The target is a DUF7683 domain-containing protein from a Pyrinomonadaceae bacterium: MSNSQITETISATPGVALVERVMTVFDNETERLVTEYPLDSFDLKDFKHQFAVTDDDDPLMYNVYPVAPKDGGFVSKYLNGEVVFDFDKNAYFIECYDAG

The starting antibody Fv, numbered sequentially along each chain: VH: DVQLVESGGGLVQPGGSRKLSCAASGFDDGDDRMHWVRQAPEMGLEWVAYIRLLGGRPYYGDTVKGRFTISRDNPKNTLFLQMTSLRSEDTAMYYCARYDNDTRRGGRHFEYWGQGTSVTVSS VL: NIMLTQSPSSLAVSAGERVTMSCKSTQSLFNNYYGQHLLAWYQQKPGQSPKLLIYWASTRASGVPDRFTGSGSGTDFTLTINSVQPEDLAVYYCHQSFHGNTFGGGTKLEIK

Computed backbone of the complex, before any changes:
Amino acid sequence: MSNSQITETISATPGVALVERVMTVFDNETERLVTEYPLDSFDLKDFKHQFAVTDDDDPLMYNVYPVAPKDGGFVSKYLNGEVVFDFDKNAYFIECYDAG
Amino acid sequence: DVQLVESGGGLVQPGGSRKLSCAASGFDDGDDRMHWVRQAPEMGLEWVAYIRLLGGRPYYGDTVKGRFTISRDNPKNTLFLQMTSLRSEDTAMYYCARYDNDTRRGGRHFEYWGQGTSVTVSS
Amino acid sequence: NIMLTQSPSSLAVSAGERVTMSCKSTQSLFNNYYGQHLLAWYQQKPGQSPKLLIYWASTRASGVPDRFTGSGSGTDFTLTINSVQPEDLAVYYCHQSFHGNTFGGGTKLEIK
């Protein structure tokens, strides 16, 4: 059982509607997008717990959630490669895109 | 002045390929999402794809996924749509479109549209 | 996928009349970070590219006459033209950008 968690973003294939779960990076001065990183092996339950997302409001976590410094360690576990957080320079957000 | 100018359309046989271009000018930070939107004859609008500059993955609508590739040449501020395995239902006017503002405070609405370039897939 | 259903598919009115048209979404379009509904309306006149009329459900784009009014919230949205003019002959599309990008099927407005 492990993972019939079919509603989460993961592999490119099941035949269901897929999402891409990303962390976006915005420059604090310009407010423009700098880059984004895919969240590898996104776990919906763990993210909802970490970001205090309730089923009443956003059951699939489609909305936008800021990453605070206290969340950095958690989010880092889902980032491939090295990401160095610099909260003085950038703002970071958990977002969800329709992957088609 | 902000402009989006598409080119590269024309007549193509089923199964063929074609590459569309969209030249963008008048934008001062070229890292916003750029989109393709199409409209088949006598039909409504259908979103096709978008891409961002850095770290951005391309995203595709279901009807074109696996057949179309969106890309950018950032020094030239040009958006491309490489189409392959073309079918008759891909016949459409193809528009390049862009949001007014893609900041944290900006909306996600298509303020800028090109004039379109027509692709006809016919034997 | 978020789907948008527009109604009516077409209508014809005389100049000066009030027109309303509907756009309904399969789920809420309210984005909590923007504090806005991510729904827009576009006008497409014959032979032309689409033109933005309304964004965030009710904000008029620059240069759009105030006879065009957007309203609604959640899943139900309305475009109203208070006194239709001959130049308003067009197809009107709603568009959501809350999750993915989806257009409604359009409402064709004809002027008698």

All structures and outcomes here are computed, with each effect inferred by comparing predicted interfaces rather than measured.

## Candidate 1

Consider light-chain Asn31Ser in CDR-L1, where the asparagine grazes target Asn63 and Val64. Relative to the starting design, predicted affinity is neither raised nor lowered. Serine still brushes Asn63, so shortening this side chain apparently sacrifices little.

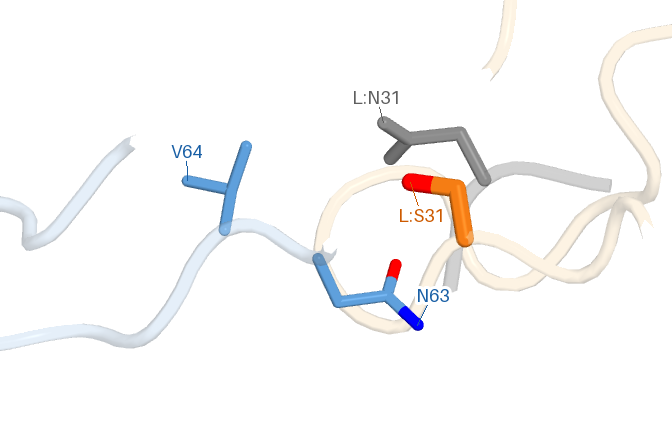
Light-chain Asn31Ser beside target Asn63 and Val64, with the old side chain gray, the new one orange and target residues blue. Each close-up shows one of several predicted models, with close polar atoms joined by dashes; the text goes by what most predictions agree on, which may be fewer bonds.

## Candidate 2

In heavy-chain Asp31Val/Arg105Leu, the aspartate has no steady target contact, while the CDR-H3 arginine forms a salt bridge with target Glu31. The pair seems to leave predicted affinity intact. Val31 makes no lasting contact, and Leu105 settles against target Val64, perhaps offsetting the lost bridge with hydrophobic contact.

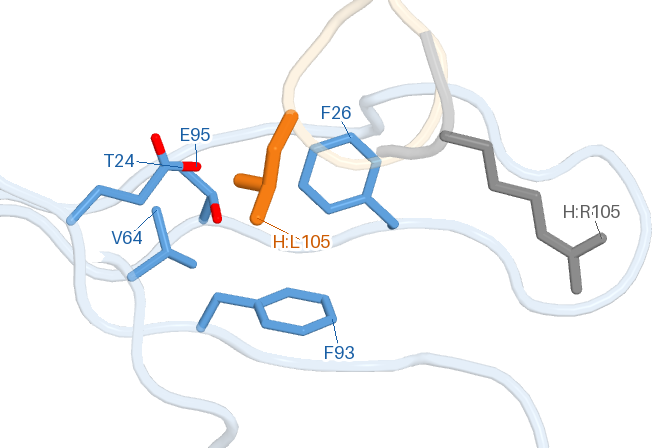
Heavy-chain Arg105Leu near target Phe26, Val64, Phe93 and Glu95, with the old binder overlaid on the new pose.

## Candidate 3

Heavy-chain Gly55Ser/Asp102Tyr replaces a CDR-H2 glycine that stays clear of the target and a CDR-H3 aspartate that skims target Phe26, Arg32 and Leu33. This binder is predicted to be a comparable hit to the best design so far. Ser55 finds no partner, and Tyr102 rests against Phe26, an aromatic pairing that brings no evident benefit.

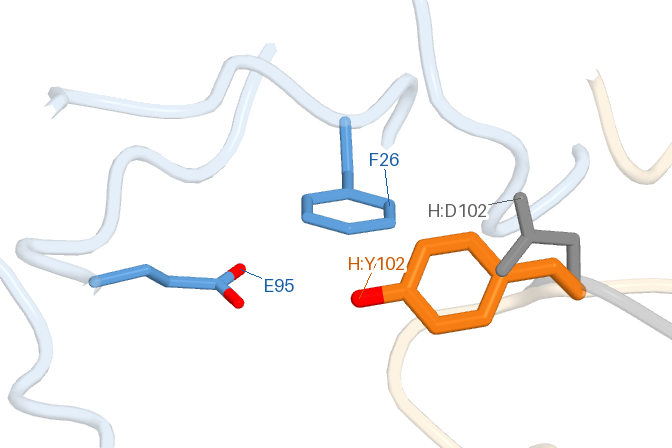
Heavy-chain Asp102Tyr with target Phe26 and Glu95.

## Candidate 4

Heavy-chain Arg104Trp comes with light-chain Phe98Thr. The arginine lies against target Phe26 and Phe93, bridges to Glu95 and shares a backbone hydrogen bond with target Glu31. The CDR-L3 phenylalanine covers target Tyr62 and Asn63.

The predicted affinity conferred by these edits trails far behind that of the best design so far. No reliable pose emerges. Tryptophan may be too bulky, or threonine too small to replace a ring, but the effects cannot be separated.

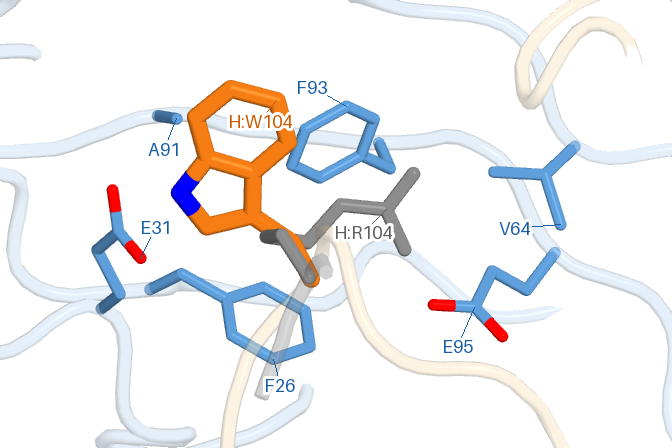
Heavy-chain Arg104Trp among target Phe26, Glu31, Phe93 and Glu95.

## Candidate 5

Consider heavy-chain Tyr50Arg/Asn101Phe. The tyrosine lightly contacts target Tyr97, and the asparagine has no regular partner. Modelled affinity is neither raised nor lowered against the best design so far. Arg50 gains a salt bridge to target Glu36, while Phe101 stays unengaged. Heavy-chain Arg52 already pairs with that glutamate, which may limit the gain.

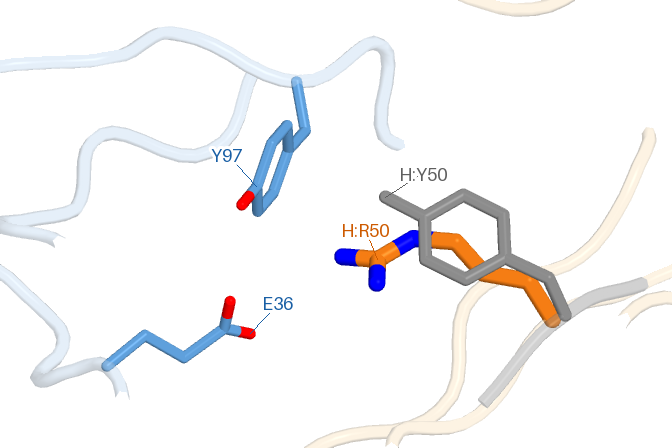
Heavy-chain Tyr50Arg with target Glu36 and Tyr97.

## Candidate 6

Light-chain Phe98Tyr adds a hydroxyl to the ring lying against target Tyr62 and Asn63. The edit seems to preserve predicted affinity. Tyrosine keeps that packing and hydrogen-bonds to target Asp58 and Asn63, but light-chain Asn32 loses its backbone hydrogen bond to Asn63. The polar gains and losses may cancel.

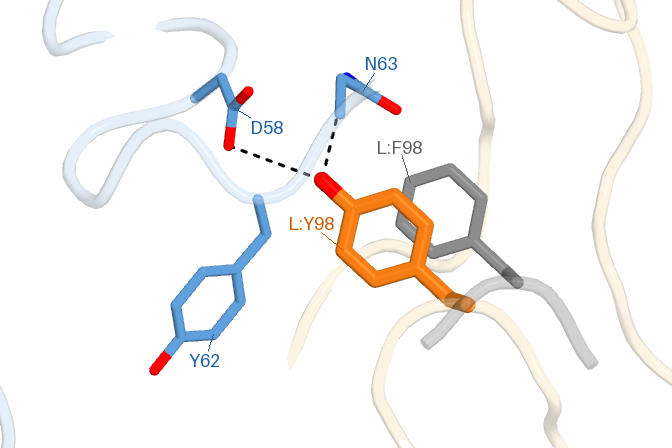
Light-chain Phe98Tyr with target Asp58, Tyr62 and Asn63.

## Candidate 7

Heavy-chain Asp32Tyr/Asp102Pro removes two acids, the first without a stable contact and the second at the fringe of target Phe26, Arg32 and Leu33. In the prediction, this binder is on a par with the best design so far. Tyr32 stays unengaged and Pro102 remains peripheral, suggesting that neither acid is essential.

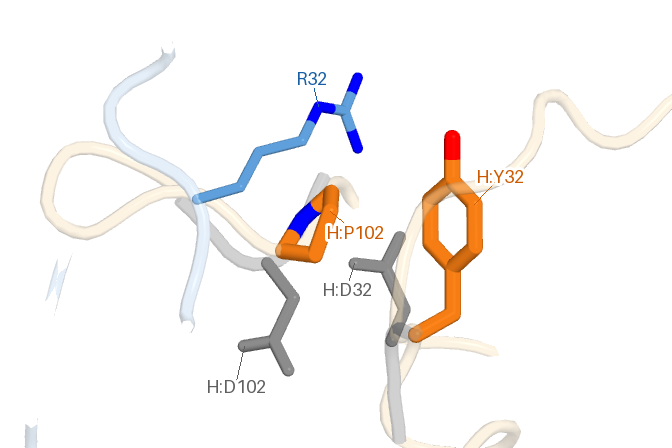
Heavy-chain Asp102Pro and Asp32Tyr with target Arg32.

## Candidate 8

Heavy-chain Asp29Thr alters a CDR-H1 residue that only just reaches target Arg32. The computed affinity conferred by this edit about equals that of the best design so far. Threonine makes no steady contact, so the original encounter probably contributes little.

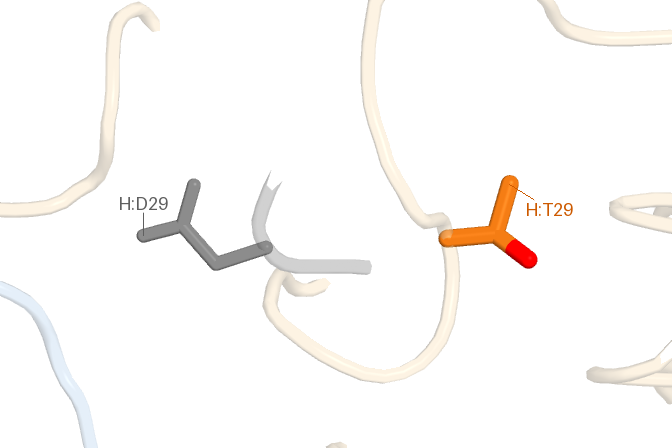
Heavy-chain Asp29Thr, with the old binder overlaid on the new pose and no target residue near enough to draw.

## Candidate 9

Consider heavy-chain Asp32Glu, which lengthens an acid that has no consistent target partner. Relative to the best design so far, expected affinity is essentially unchanged. Both Glu32 and heavy-chain Asp28 now form salt bridges with target Arg32. Such pairs can be worth little when water competes for the charges.

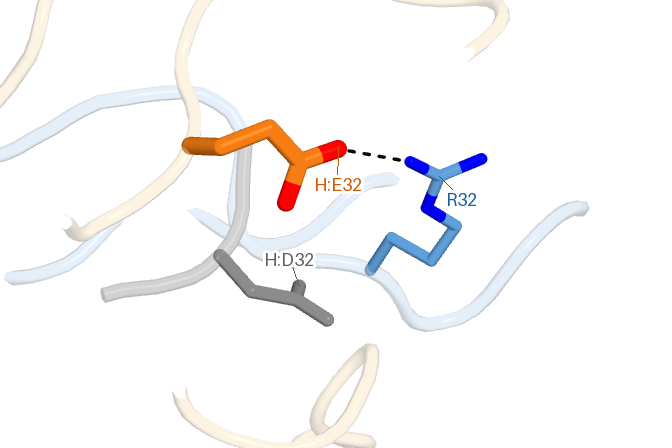
Heavy-chain Asp32Glu with target Arg32.

## Candidate 10

Heavy-chain Asp31Asn/Arg104Leu changes an unengaged aspartate and the arginine that contacts target Phe26, Phe93, Glu31 and Glu95. The pair seems to leave modelled affinity intact. Asn31 finds no partner. Leu104 loses the salt bridge and backbone hydrogen bond but still meets both phenylalanines, suggesting that a positive charge is dispensable here.

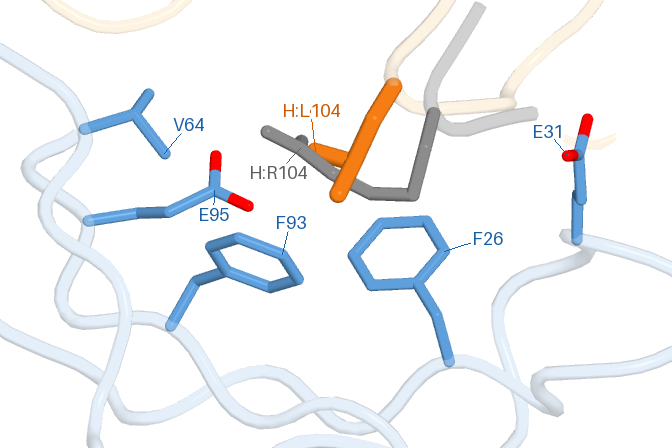
Heavy-chain Arg104Leu among target Phe26, Glu31, Phe93 and Glu95.

## Candidate 11

Heavy-chain Gly55Arg accompanies light-chain His99Leu. The glycine has no steady contact, while the CDR-L3 histidine sits against target Tyr62, Cys96, Tyr97 and Asp98. This binder is predicted to be a much stronger hit than the best design so far, and both edits are carried forward.

Leu99 keeps the histidine's neighbors and adds target Val19, while Arg55 brushes target Glu36 and Pro38. Leucine plausibly suits this largely hydrophobic patch, and arginine brings positive charge toward an acidic one. Their separate contributions are unknown.

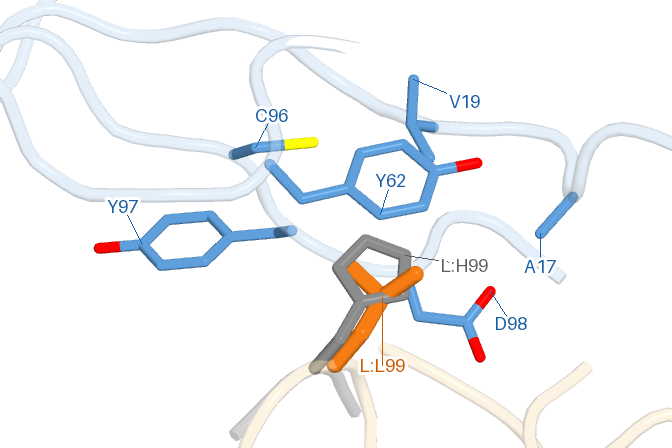
Light-chain His99Leu among target Val19, Tyr62, Cys96, Tyr97 and Asp98.

## Candidate 12

Heavy-chain Asp31Tyr/Leu54Phe introduces two rings. The aspartate now touches target Leu33, and the CDR-H2 leucine lies along target Leu33, Val34 and Thr35. The predicted affinity conferred by this pair falls far below that of the best design so far.

Phe54 retains the leucine's partners, but Tyr31 loses contact. Heavy-chain Arg52 gives up its hydrogen bond to target Tyr97, and heavy-chain Asp102 comes close to the like-charged target Glu31. Either ring could be shifting the fit.

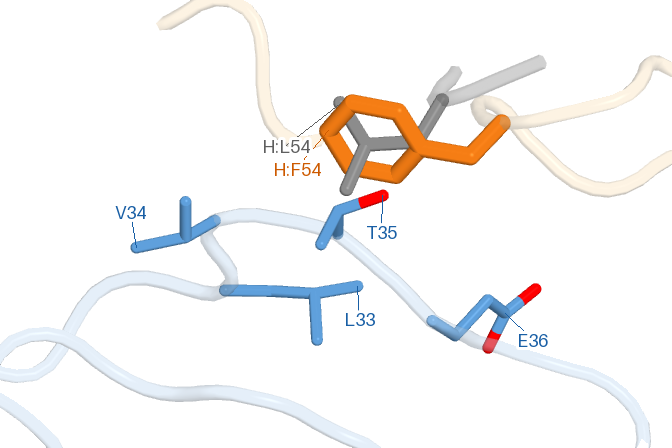
Heavy-chain Leu54Phe along target Leu33, Val34, Thr35 and Glu36.

## Candidate 13

Consider heavy-chain Leu54Val, which shortens the side chain lying along target Leu33, Val34 and Thr35. Relative to the best design so far, predicted affinity is raised, and the edit is kept.

Valine contacts target Leu33, Thr35 and Glu36. Heavy-chain Asp31 gains a salt bridge to target Arg32, and heavy-chain Arg104 gains one to target Glu31. A compact, beta-branched residue may let the neighboring loops settle better.

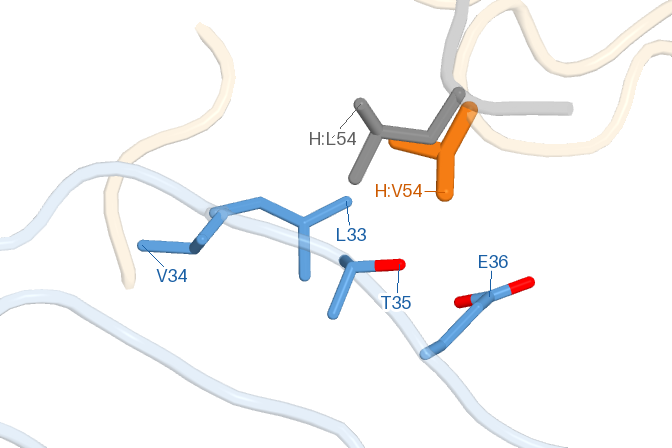
Heavy-chain Leu54Val along target Leu33, Val34, Thr35 and Glu36.

## Candidate 14

Heavy-chain Thr103Ile is paired with light-chain Leu99Gly. The threonine rests against target Glu31 and Arg32, and the leucine against target Tyr62 and Cys96 through Asp98. The pair seems to diminish predicted affinity sharply, and the complex cannot be placed with confidence. Glycine would empty the leucine's patch and loosen the loop, a likely cause, although isoleucine beside charged residues may contribute.

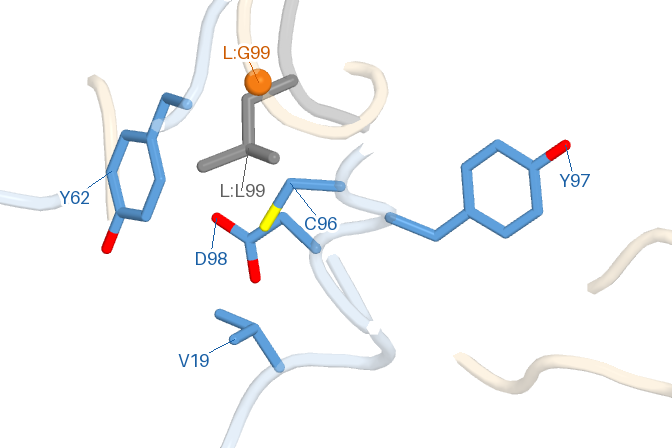
Light-chain Leu99Gly with target Val19, Tyr62, Cys96, Tyr97 and Asp98.

## Candidate 15

Heavy-chain Arg55Glu comes with light-chain Phe30Leu. By now the arginine forms salt bridges with target Glu20 and Glu36, while the phenylalanine's backbone hydrogen-bonds to target Asn63. This binder is predicted to be a weaker hit than the best design so far.

Leu30 preserves the backbone bond, but Glu55 loses the bridges and merely grazes target Pro38. Charge reversal beside the target's acids is the likelier explanation, though it is not tested alone.

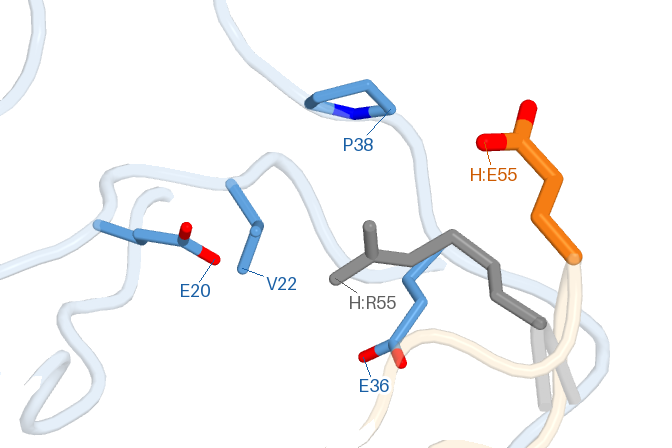
Heavy-chain Arg55Glu near target Glu20, Val22, Glu36 and Pro38.

## Candidate 16

In heavy-chain Arg57His/Arg104Ile, the first arginine pairs with target Glu20. The second lies against target Phe26 and Phe93 and holds target Glu31 through a salt bridge and a backbone hydrogen bond. The modelled affinity conferred by these edits trails that of the best design so far by a wide margin.

His57 scarcely reaches Glu20, and Ile104 keeps the packing and backbone bond but not the bridge. The earlier tolerance of Leu104 points toward position 57, although isoleucine has a different shape and the surrounding design has changed.

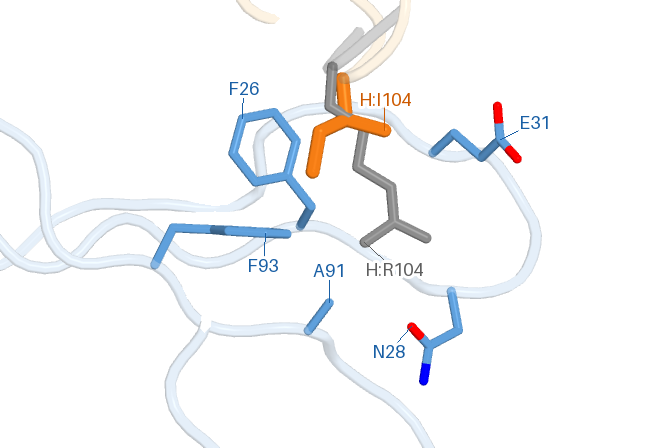
Heavy-chain Arg104Ile near target Phe26, Asn28, Glu31 and Phe93.

## Candidate 17

Consider heavy-chain Asn101Glu with light-chain Asn31Glu. The former asparagine has no steady contact, and the latter skims target Asn63 and Val64. Relative to the best design so far, computed affinity is raised, and both edits are retained.

Heavy-chain Glu101 remains unengaged. Light-chain Glu31 fits against Asn63 and Val64 and hydrogen-bonds to the Val64 backbone, while light-chain Asn32 gains a hydrogen bond to target Asp57. Glutamate's reach, which serine lacks, may secure CDR-L1, although an indirect effect of Glu101 remains possible.

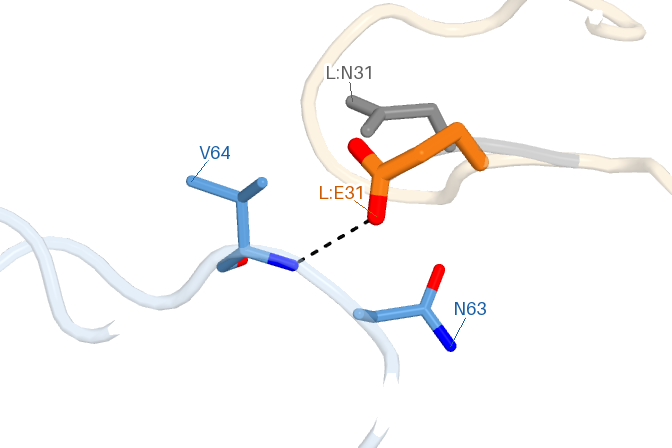
Light-chain Asn31Glu with target Asn63 and Val64.

## Candidate 18

Heavy-chain Val54Ile/Thr103Asn changes the valine against target Leu33, Thr35 and Glu36 and the threonine against target Glu31 and Arg32. The pair seems to leave predicted affinity where it was and is not adopted. Ile54 adds target Val34, while Asn103 keeps only a faint contact with Glu31 and heavy-chain Arg104 loses its backbone hydrogen bond. These changes may balance.

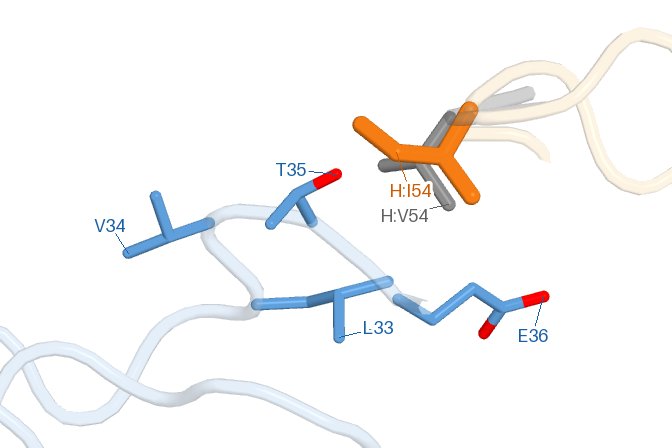
Heavy-chain Val54Ile along target Leu33, Val34, Thr35 and Glu36.

## What this target wants

The best design overall is candidate 17, carrying heavy-chain Leu54Val/Gly55Arg/Asn101Glu and light-chain Asn31Glu/His99Leu. Its interface is confidently modelled, and it is predicted to bind far better than the start.

Its sequence is: VH: DVQLVESGGGLVQPGGSRKLSCAASGFDDGDDRMHWVRQAPEMGLEWVAYIRLVRGRPYYGDTVKGRFTISRDNPKNTLFLQMTSLRSEDTAMYYCARYDEDTRRGGRHFEYWGQGTSVTVSS VL: NIMLTQSPSSLAVSAGERVTMSCKSTQSLFENYYGQHLLAWYQQKPGQSPKLLIYWASTRASGVPDRFTGSGSGTDFTLTINSVQPEDLAVYYCHQSFLGNTFGGGTKLEIK

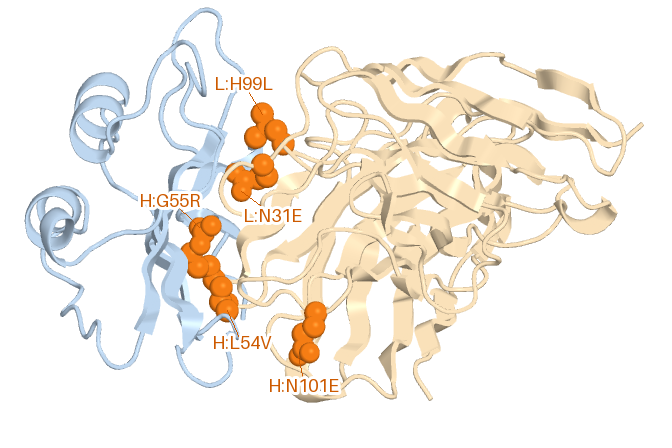
The final complex, with the target pale blue, the binder pale orange and side chains that differ from the start as orange spheres.

The predictions favor a positively charged CDR-H2, with heavy-chain Arg52, Arg55 and Arg57 facing target Glu20 and Glu36. Beside them, heavy-chain position 54 suits a beta-branched aliphatic residue, valine or perhaps isoleucine. Heavy-chain position 104 covers target Phe26 and Phe93, using arginine or, in the starting context, leucine.

On the light chain, they favor leucine at 99 against target Val19 and Tyr62, phenylalanine or tyrosine at 98 against target Tyr62 and Asn63, and glutamate at 31 reaching the target's Val64 backbone.

Extra salt bridges to target Arg32 bring little predicted benefit on their own. The changes to avoid, each implicated only within a pair of edits, are an acid at heavy-chain 55, loss of heavy-chain Arg57, large rings at heavy-chain 31, 54 or 104, isoleucine at heavy-chain 103 or 104, and small side chains at light-chain 98 or 99.